One arginine gives this site its character. It sits in a strand of the target where the charged residues on either side of it are glutamates, so a binder lying alongside meets both signs of charge within a few steps. The target is an FHA domain-containing protein from Actinomycetota, a family best known for recognising phosphothreonine. The binder is a minibinder of 65 residues. Everything below, structures and outcomes alike, is computed rather than measured: binding is predicted from a model's own reading of the interface.

Target sequence: MVIESPSLVHGRVFETGPIAVSFGRASDNSAVLDGDEYASSHHARVESQRDGVWLLDLGSTNGTWLNGARMDGRHRLRDGDLVRVGETELRFERG

Starting binder sequence: MRRLTMFTRSDLNEEERRMYRRFARRFLRERRAEYARQGLPPPENEAEDRGAALSAFVAILRALQ

Here is the predicted structure of the unmutated complex.
């Protein structure tokens, strides 16, 4: 996991590899959203699989949103996809 | 390399948080007013509304740099 200086222009960066990247307020997440009052303790995770990179909603209270639409279950991410978790925005890039 | 880039309200400095609060209040008021003008019910999920406000604010900040 690579962490750069926090900035709204550059953001914090998490590589998607063999270890899933989890998002939530709980301290055991890869990306701890401790300032996001609308995020659940264990909100979402991103997993790399043989067939692609997948976004999963973990039963969040306020939902996980993909490109402005609420998603159910799991969804394969595409380059440039925008994910919203609470007041947190994630952009997926293939590099 | 595949990666996720994260932007969140907690990354704002004190000045930016103040600007965001003012922006978000106006943004949400206008968004709800627009729903009313169209005869649509307001969104039931306030978290989605606030997420939209943050995205708009971040886009403005990026445009200034």
């Amino acid at each position: 996991m690579v962490i750069e200086s926090p900035s709204l222009v550059h953001g914090r960066v998490f590589e998607t590899g063999p270890i899933a990247v989890s998002f939530g307020r709980a301290s055991d997440n890869s990306a701890v959203l401790d300032g996001d009052e609308y995020a659940s303790s264990h909100h979402a995770r991103v997993e790399s699989q043989r067939d692609g990179v997948w976004l999963l909603d973990l039963g969040s209270t306020n939902g996980t949103w993909l490109n402005g639409a609420r998603m159910d279950g799991r969804h394969r991410l595409r380059d440039g996809d925008l994910v919203r978790v609470g007041e947190t925005e994630l952009r997926f890039e293939r590099g | 390399m595949r990666r996720l880039t994260m932007f969140t309200r907690s990354d704002l400095n004190e000045e930016e948080r103040r600007m965001y609060r003012r922006f978000a209040r106006r943004f949400l008021r206008e968004r709800r007013a627009e729903y009313a003008r169209q005869g649509l019910p307001p969104p039931e999920n306030e978290a989605e509304d606030r997420g939209a406000a943050l995205s708009a604010f971040v886009a403005i900040l990026r445009a200034l740099q």

The arginine is the target's R91, with E89 and E93 as its charged neighbours. Each candidate below is compared with the parent, meaning the best design so far.

## Candidate 1: F7M + E46M + A47S + A52V

F7 lies in the binder's first strand, E46 in a loop, and A47 and A52 in its second helix. The model has no trustworthy placement for this parent, so no old contacts can be listed. Following F7M + E46M + A47S + A52V, how does the binder compare with the parent in its binding to the target?

Prediction: it binds worse than the parent, which stays. The candidate has no reliable placement either, so the contacts cannot say why.

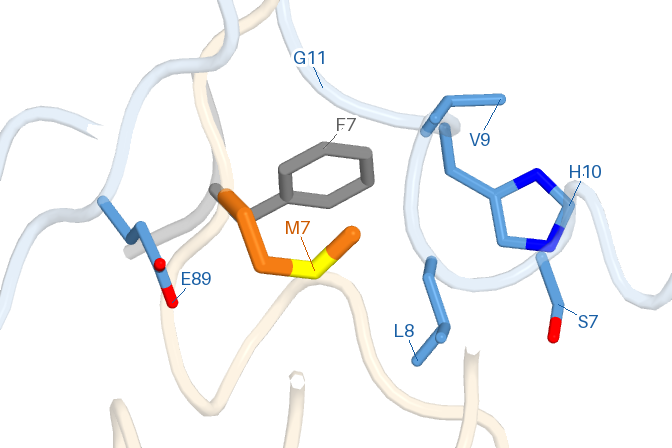
The substitution F7M beside target residues S7, L8, V9, H10, G11 and E89, with the old side chain in gray, the new one in orange and the target in blue. The close-ups each come from a single predicted structure, whose polar contacts are dashed; only those that persist from model to model count as bonds in the text.

## Candidate 2: R3E

R3 sits in the binder's first strand, and its contacts are still undefined. How is the favourability of binding affected when this positive side chain becomes a negative one?

Prediction: it goes up, and R3E becomes part of the parent. A trusted placement now appears. E3 rests against the target's V13, and its backbone hydrogen-bonds with the backbone of the target's E93. Yet E3 also lies near the target's E15 and E93, which share its charge, so simple charge matching does not explain the gain.

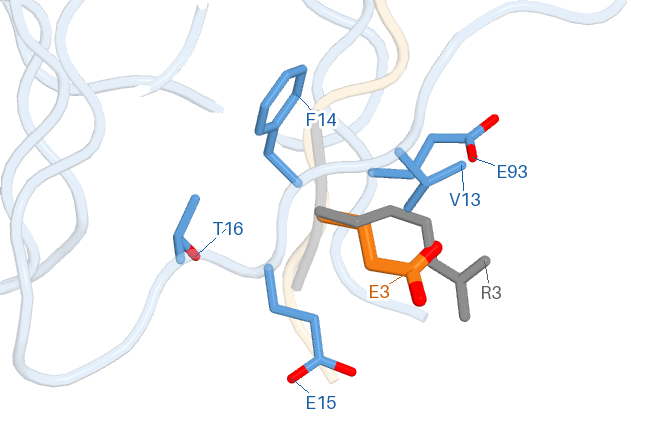
The substitution R3E, with target residues V13, F14, E15, T16 and E93.

## Candidate 3: L4A + R62M

The binder's L4 pairs backbone to backbone with the target's F14, and its side chain nestles against T16, F23, V46 and F92. R62, in the second helix, sits near the target's R91, a like charge. Does L4A + R62M weaken or strengthen the binder's grip on the target?

Prediction: it weakens it, by a large margin, and the parent stays. The trusted placement is lost. Alanine is probably too small to fill leucine's greasy surroundings, though the pair cannot show which substitution does the harm.

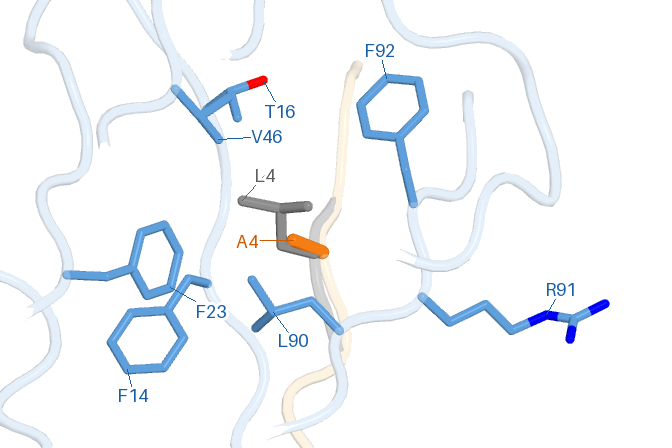
The substitution L4A, with target residues F14, T16, F23, V46, L90, R91 and F92.

## Candidate 4: F7Y + L12M + E16F + L61Y

F7 touches the target's V9 and G11 and pairs its backbone with that of E89. L12, in a loop, only grazes V9. E16, in the first helix, contacts L8 and hydrogen-bonds to its backbone, while L61, in the second helix, leans on V9. Does this variant retain less affinity for the target than the parent?

Prediction: yes, far less, and the parent stays. No dependable placement survives, and with four substitutions made together, none can be singled out.

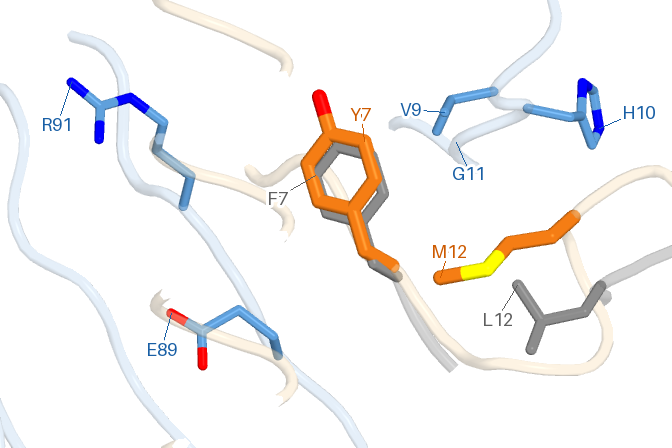
The substitutions F7Y and L12M, with target residues V9, H10, G11, E89 and R91.

## Candidate 5: E3Q + M6Y + E15M + M19H

E3 keeps the contacts described above. M6, in the first strand, pairs its backbone with that of the target's R12, and its side chain reaches R12, F14, F23, A31, L33, T88 and L90. In the first helix, E15 has no steady contact and M19 touches the target's I3. Does this set tend to improve or spoil binding?

Prediction: it tends to spoil it, severely, and the parent stays. The placement is no longer trusted. M6 has the most contacts to lose, but the set does not isolate it.

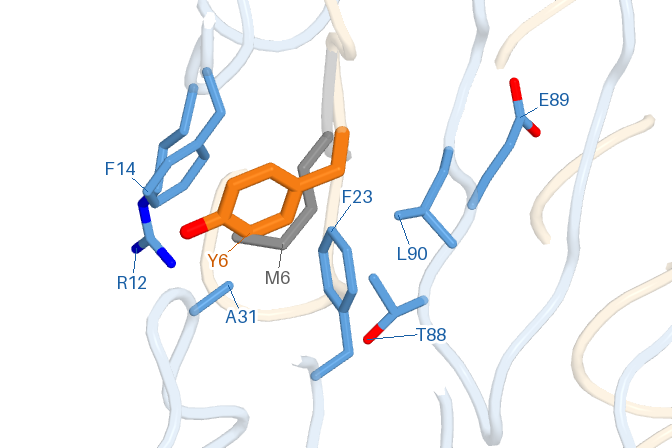
The substitution M6Y, with target residues R12, F14, F23, A31, T88, E89 and L90.

## Candidate 6: F7Y

Here F7Y stands alone. The parent's F7 still touches the target's V9 and G11 and pairs with E89 through the backbone. Choose one label for F7Y: beneficial, detrimental or neutral.

Prediction: detrimental, strongly so, and the parent stays. The model loses its confident placement. Tyrosine is phenylalanine plus a hydroxyl group, and the contacts do not reveal why so small a change should cost so much.

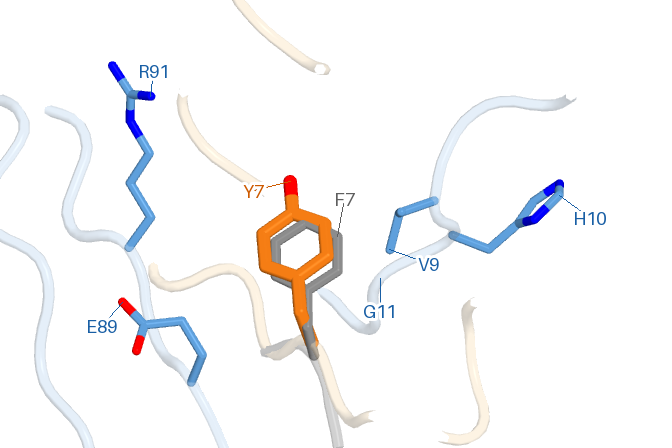
The substitution F7Y, with target residues V9, H10, G11, E89 and R91.

## Candidate 7: L54M

L54, in the binder's second helix, lies against the target's E87 and T88. Following L54M, how does the binder compare with the parent?

Prediction: it binds better, and L54M is carried forward. M54 keeps E87 but not T88, and the binder's R9 loses its own contacts with E87, including a backbone pairing. On contacts alone the gain is unexplained.

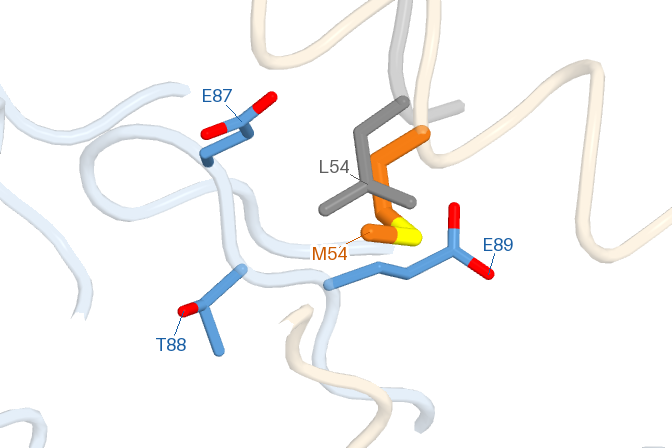
The substitution L54M, with target residues E87, T88 and E89.

## Candidate 8: E16Q

E16 now touches only the target's L8. How is the favourability of binding affected by exchanging its charge for a neutral amide?

Prediction: it goes down, and the parent stays. Q16 still touches L8 and gains a hydrogen bond to its backbone, while the binder's R62 forms a salt bridge with the target's E89. Against that, T5 loses G11 and L61 loses L8. This mixed ledger does not settle the cause.

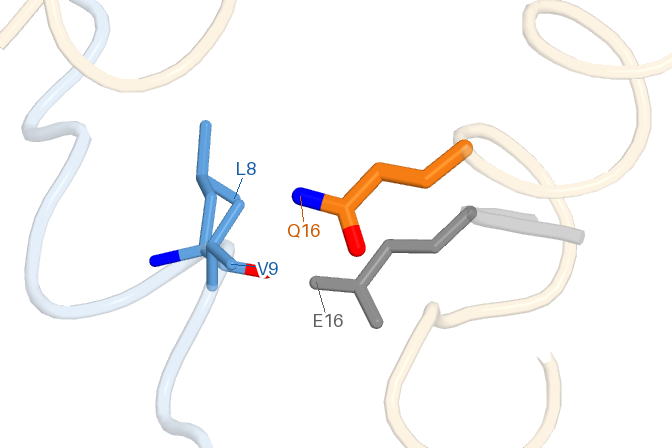
The substitution E16Q, with target residues L8 and V9.

## Candidate 9: M6H

M6 still has its wide, mostly greasy set of neighbours on the target: R12, F14, F23, A31, L33, T88 and L90. Does M6H weaken or strengthen the grip?

Prediction: it weakens it greatly, and the parent stays. The confident placement disappears. A likely reason is that histidine's polar ring suits these surroundings less well than methionine's flexible, greasy chain.

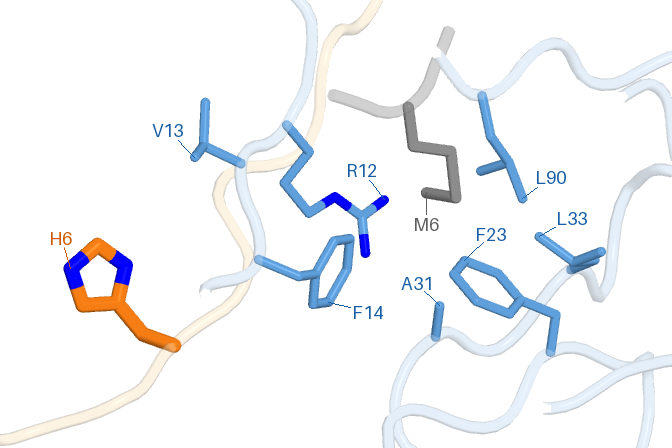
The substitution M6H, laid onto the earlier design's pose, with target residues R12, V13, F14, F23, A31, L33 and L90.

## Candidate 10: F7Y + E46G

F7 now touches the target's V9, H10, G11 and R91, with its backbone pairing to E89. The loop residue E46 contacts the target's Y38 and hydrogen-bonds to it. Does the F7Y + E46G variant retain less affinity than the parent?

Prediction: no, it holds more, and both substitutions are carried forward. Y7 touches G11 and E89 and keeps the backbone pairing, while G46 only skims Y38. F7Y alone fared far worse on an earlier parent, so its effect seems to depend on context. The pair does not show what E46G contributes.

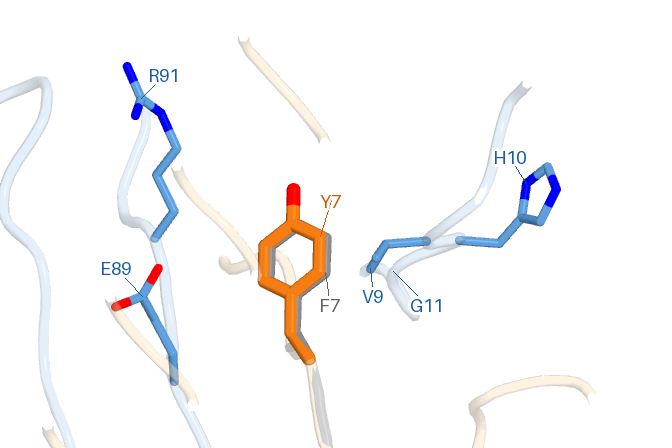
The substitution F7Y, with target residues V9, H10, G11, E89 and R91.

## Candidate 11: M6V

M6 is tested again, with the same neighbours on the target. Does M6V tend to improve or spoil binding?

Prediction: it tends to spoil it, and the parent stays. V6 keeps the backbone pairing with R12, but its side chain reaches only F14 and F23. Elsewhere the binder's L4 gains V21, D11 gains R12, and R62 gains a salt bridge with E93. Valine is shorter than methionine and probably fills the space less well.

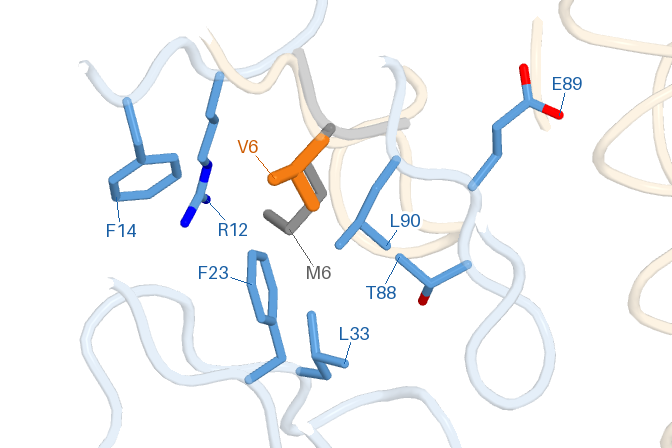
The substitution M6V, with target residues R12, F14, F23, L33, T88, E89 and L90.

## Candidate 12: T8N

T8, in a loop just after the first strand, touches the target's T88 and hydrogen-bonds to it. Choose one label for T8N: beneficial, detrimental or neutral.

Prediction: detrimental, by a wide margin, and the parent stays. N8 keeps the hydrogen bond but loses the closer packing against T88. That seems too small a loss to account for so large a drop.

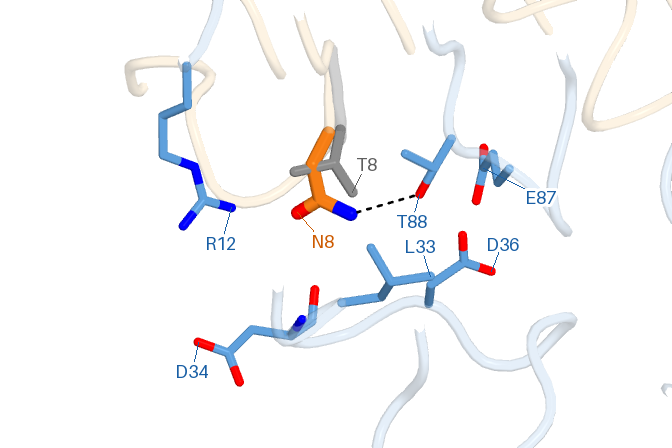
The substitution T8N, with target residues R12, L33, D34, D36, E87 and T88.

## Candidate 13: E3Q + Y7F + Y20W + E48D

E3 touches the target's V13, sits near E15 and pairs its backbone with E93. Y7 touches G11 and E89, also pairing with E89 through the backbone. Y20, in the first helix, contacts E87 and hydrogen-bonds to it. E48, in the second helix, leans on W65. Following all four substitutions, how does the binder compare with the parent?

Prediction: it binds far worse, and the parent stays. Q3 keeps V13 and the backbone pairing and adds a hydrogen bond to E93. F7 touches V9, H10 and G11, still paired with E89. D48 keeps W65 and gains a salt bridge with R84. W20, however, barely meets E87, and the binder's L61 gives up L8 as Q65 takes it on. The lost hydrogen bond at position 20 may matter, but nothing here isolates it.

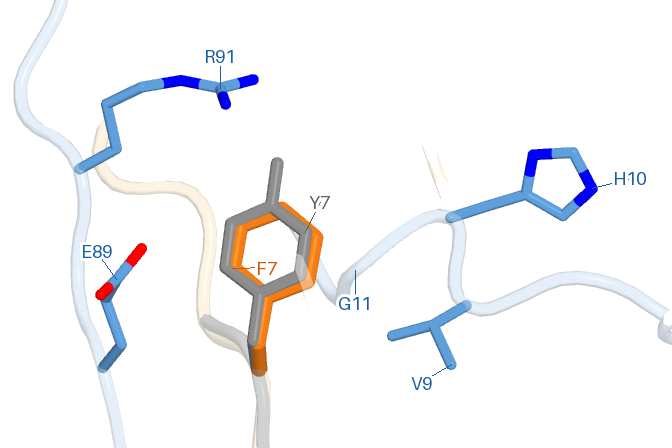
The substitution Y7F, with target residues V9, H10, G11, E89 and R91.

## Candidate 14: L4I + T8N + D11T + E16Q

L4 pairs its backbone with the target's F14 and touches T16, F23, V46 and F92. T8 touches and hydrogen-bonds to T88, the loop residue D11 forms a salt bridge with R12, and E16 contacts L8. How is the favourability of binding affected by the four together?

Prediction: it goes up, and all four are carried forward. I4 keeps the pairing and touches F23, V46, L90 and F92. N8 keeps both of its contacts with T88. T11 merely brushes H10 and R12, and Q16 hydrogen-bonds to the backbones of P6 and L8. The binder's E15 gains P6 and V58 gains E89, while M6 loses F23 and A31, and Y7 loses E89. T8N and E16Q each fared worse alone on earlier parents, so the gain belongs to the set.

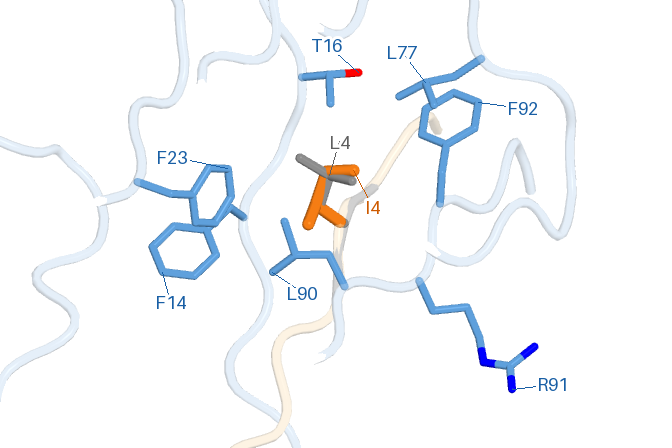
The substitution L4I, with target residues F14, T16, F23, L77, L90, R91 and F92.

## Candidate 15: R2D + I4M + N8M + R62I

R2 hydrogen-bonds through its backbone to the target's T16 and touches V53, F92 and R94, the last a like charge. I4 and N8 hold the contacts just described. R62 lies against R91, again like beside like. Does this set weaken or strengthen the grip?

Prediction: it weakens it greatly, and the parent stays. No trusted placement remains. Methionine at position 8 cannot replace asparagine's side-chain hydrogen bond to T88, which may be part of the cause.

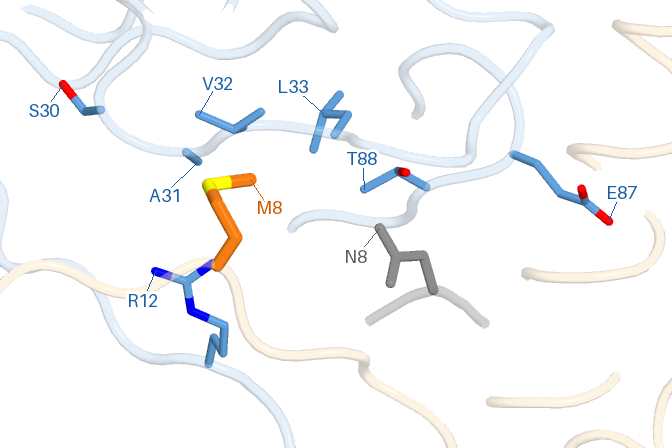
The substitution N8M, laid onto the earlier design's pose, with target residues R12, S30, A31, V32, L33, E87 and T88.

## Candidate 16: T5I + N8H

T5, in the first strand, touches the target's G11 and pairs its backbone with R91. N8 touches and hydrogen-bonds to T88. Does the T5I + N8H variant retain less affinity than the parent?

Prediction: yes, far less, and the parent stays. I5 keeps its contacts and adds E93. H8 touches L33 and T88, but its hydrogen bond now goes to the backbone of D34. The binder's Y7 loses H10, V58 loses E89, and R9 loses its salt bridge with E87. That lost charge pairing plausibly contributes.

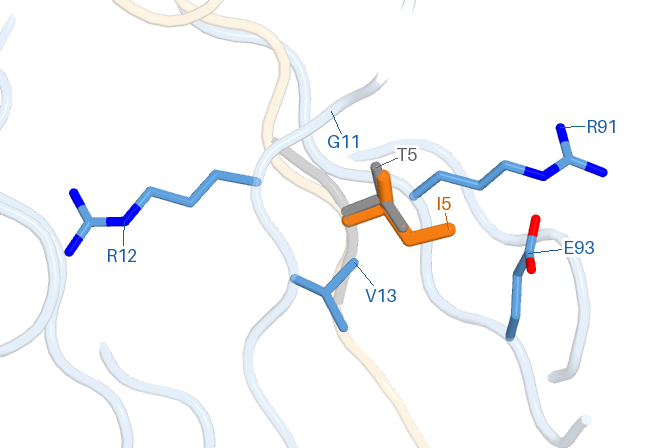
The substitution T5I, with target residues G11, R12, V13, R91 and E93.

## Candidate 17: N8Q + G51T

N8 keeps its two contacts with the target's T88. G51, in the second helix, passes lightly by R84, G86 and E87. Does N8Q + G51T tend to improve or spoil binding?

Prediction: it tends to spoil it, severely, and the parent stays. The confident placement is gone. Both new side chains are larger, so crowding is a possible reason, though the contacts cannot confirm it.

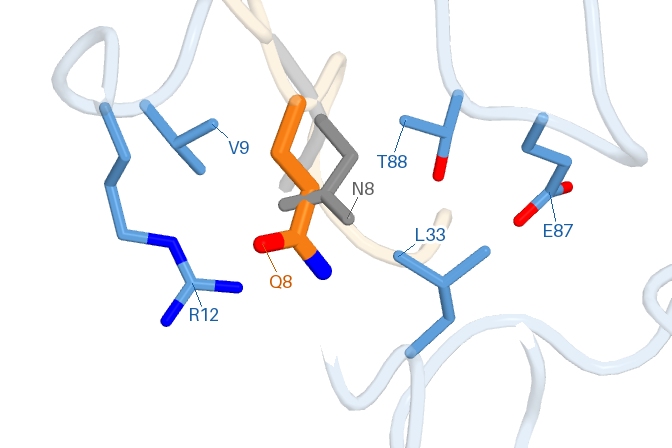
The substitution N8Q, with target residues V9, R12, L33, E87 and T88.

## Candidate 18: E3R + N8T + E15A + M54L

E3 touches the target's V13, lies near E15 and pairs its backbone with E93. N8 bonds to T88, E15 touches P6, and M54 lies against E87. Three of these substitutions restore the residue found in the starting design. Choose one label for the set: beneficial, detrimental or neutral.

Prediction: detrimental, strongly so, and the parent stays. The model no longer commits to a placement. Arginine near the target's glutamates looks favourable on charge alone, so charge at position 3 does not explain the result.

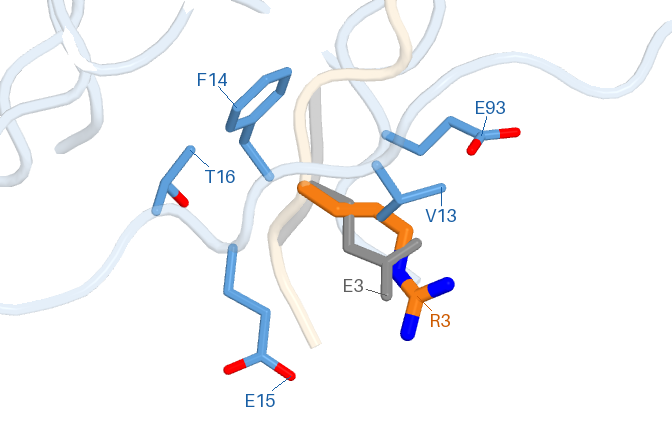
The substitution E3R, with target residues V13, F14, E15, T16 and E93.

## What this target wants

The best design overall is the parent left by candidate 14. It carries R3E, L4I, F7Y, T8N, D11T, E16Q, E46G and L54M, and it is predicted to bind far better than the starting design.

Final binder sequence: MREITMYNRSTLNEEQRRMYRRFARRFLRERRAEYARQGLPPPENGAEDRGAAMSAFVAILRALQ

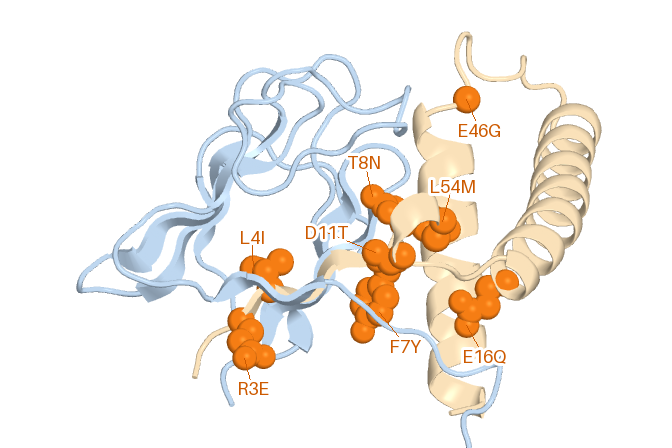
The whole final complex, with the target in pale blue, the binder in pale orange and the side chains that differ from the start as orange spheres.

The predictions favor a binder whose first strand runs along the target, its backbone pairing with R12, F14 and T16 on one side and E89, R91, E93 and G95 on the other. Within that strand, position 6 gives the clearest lesson. It wants methionine, long and greasy: valine alone does worse, histidine alone far worse, and tyrosine fails within a set. Position 4 suits a mid-sized greasy side chain, leucine or isoleucine. Alanine and methionine there appear only in failing combinations.

Glutamate is favored at position 3 on the strength of R3E alone, even though its charge seems out of place. Position 7 takes an aromatic residue, but whether phenylalanine or tyrosine serves better depends on the rest of the design. Position 8 calls for a small polar residue that can hydrogen-bond to T88. Threonine and asparagine have both served, though swapping one for the other is risky, and the sets bringing in methionine, histidine or glutamine all fare far worse.

In the helices, methionine at position 54 is favored by a single substitution, while glutamine at 16 helps only in company. The target's glutamates offer partners for polar and basic side chains: in the final model R9 and R50 form salt bridges with E87, Y20 hydrogen-bonds to E87, and S55 to E89. What the predictions advise against most plainly is shortening M6 or giving it a polar ring. They also counsel against assuming that a substitution which helps in one parent will help in another.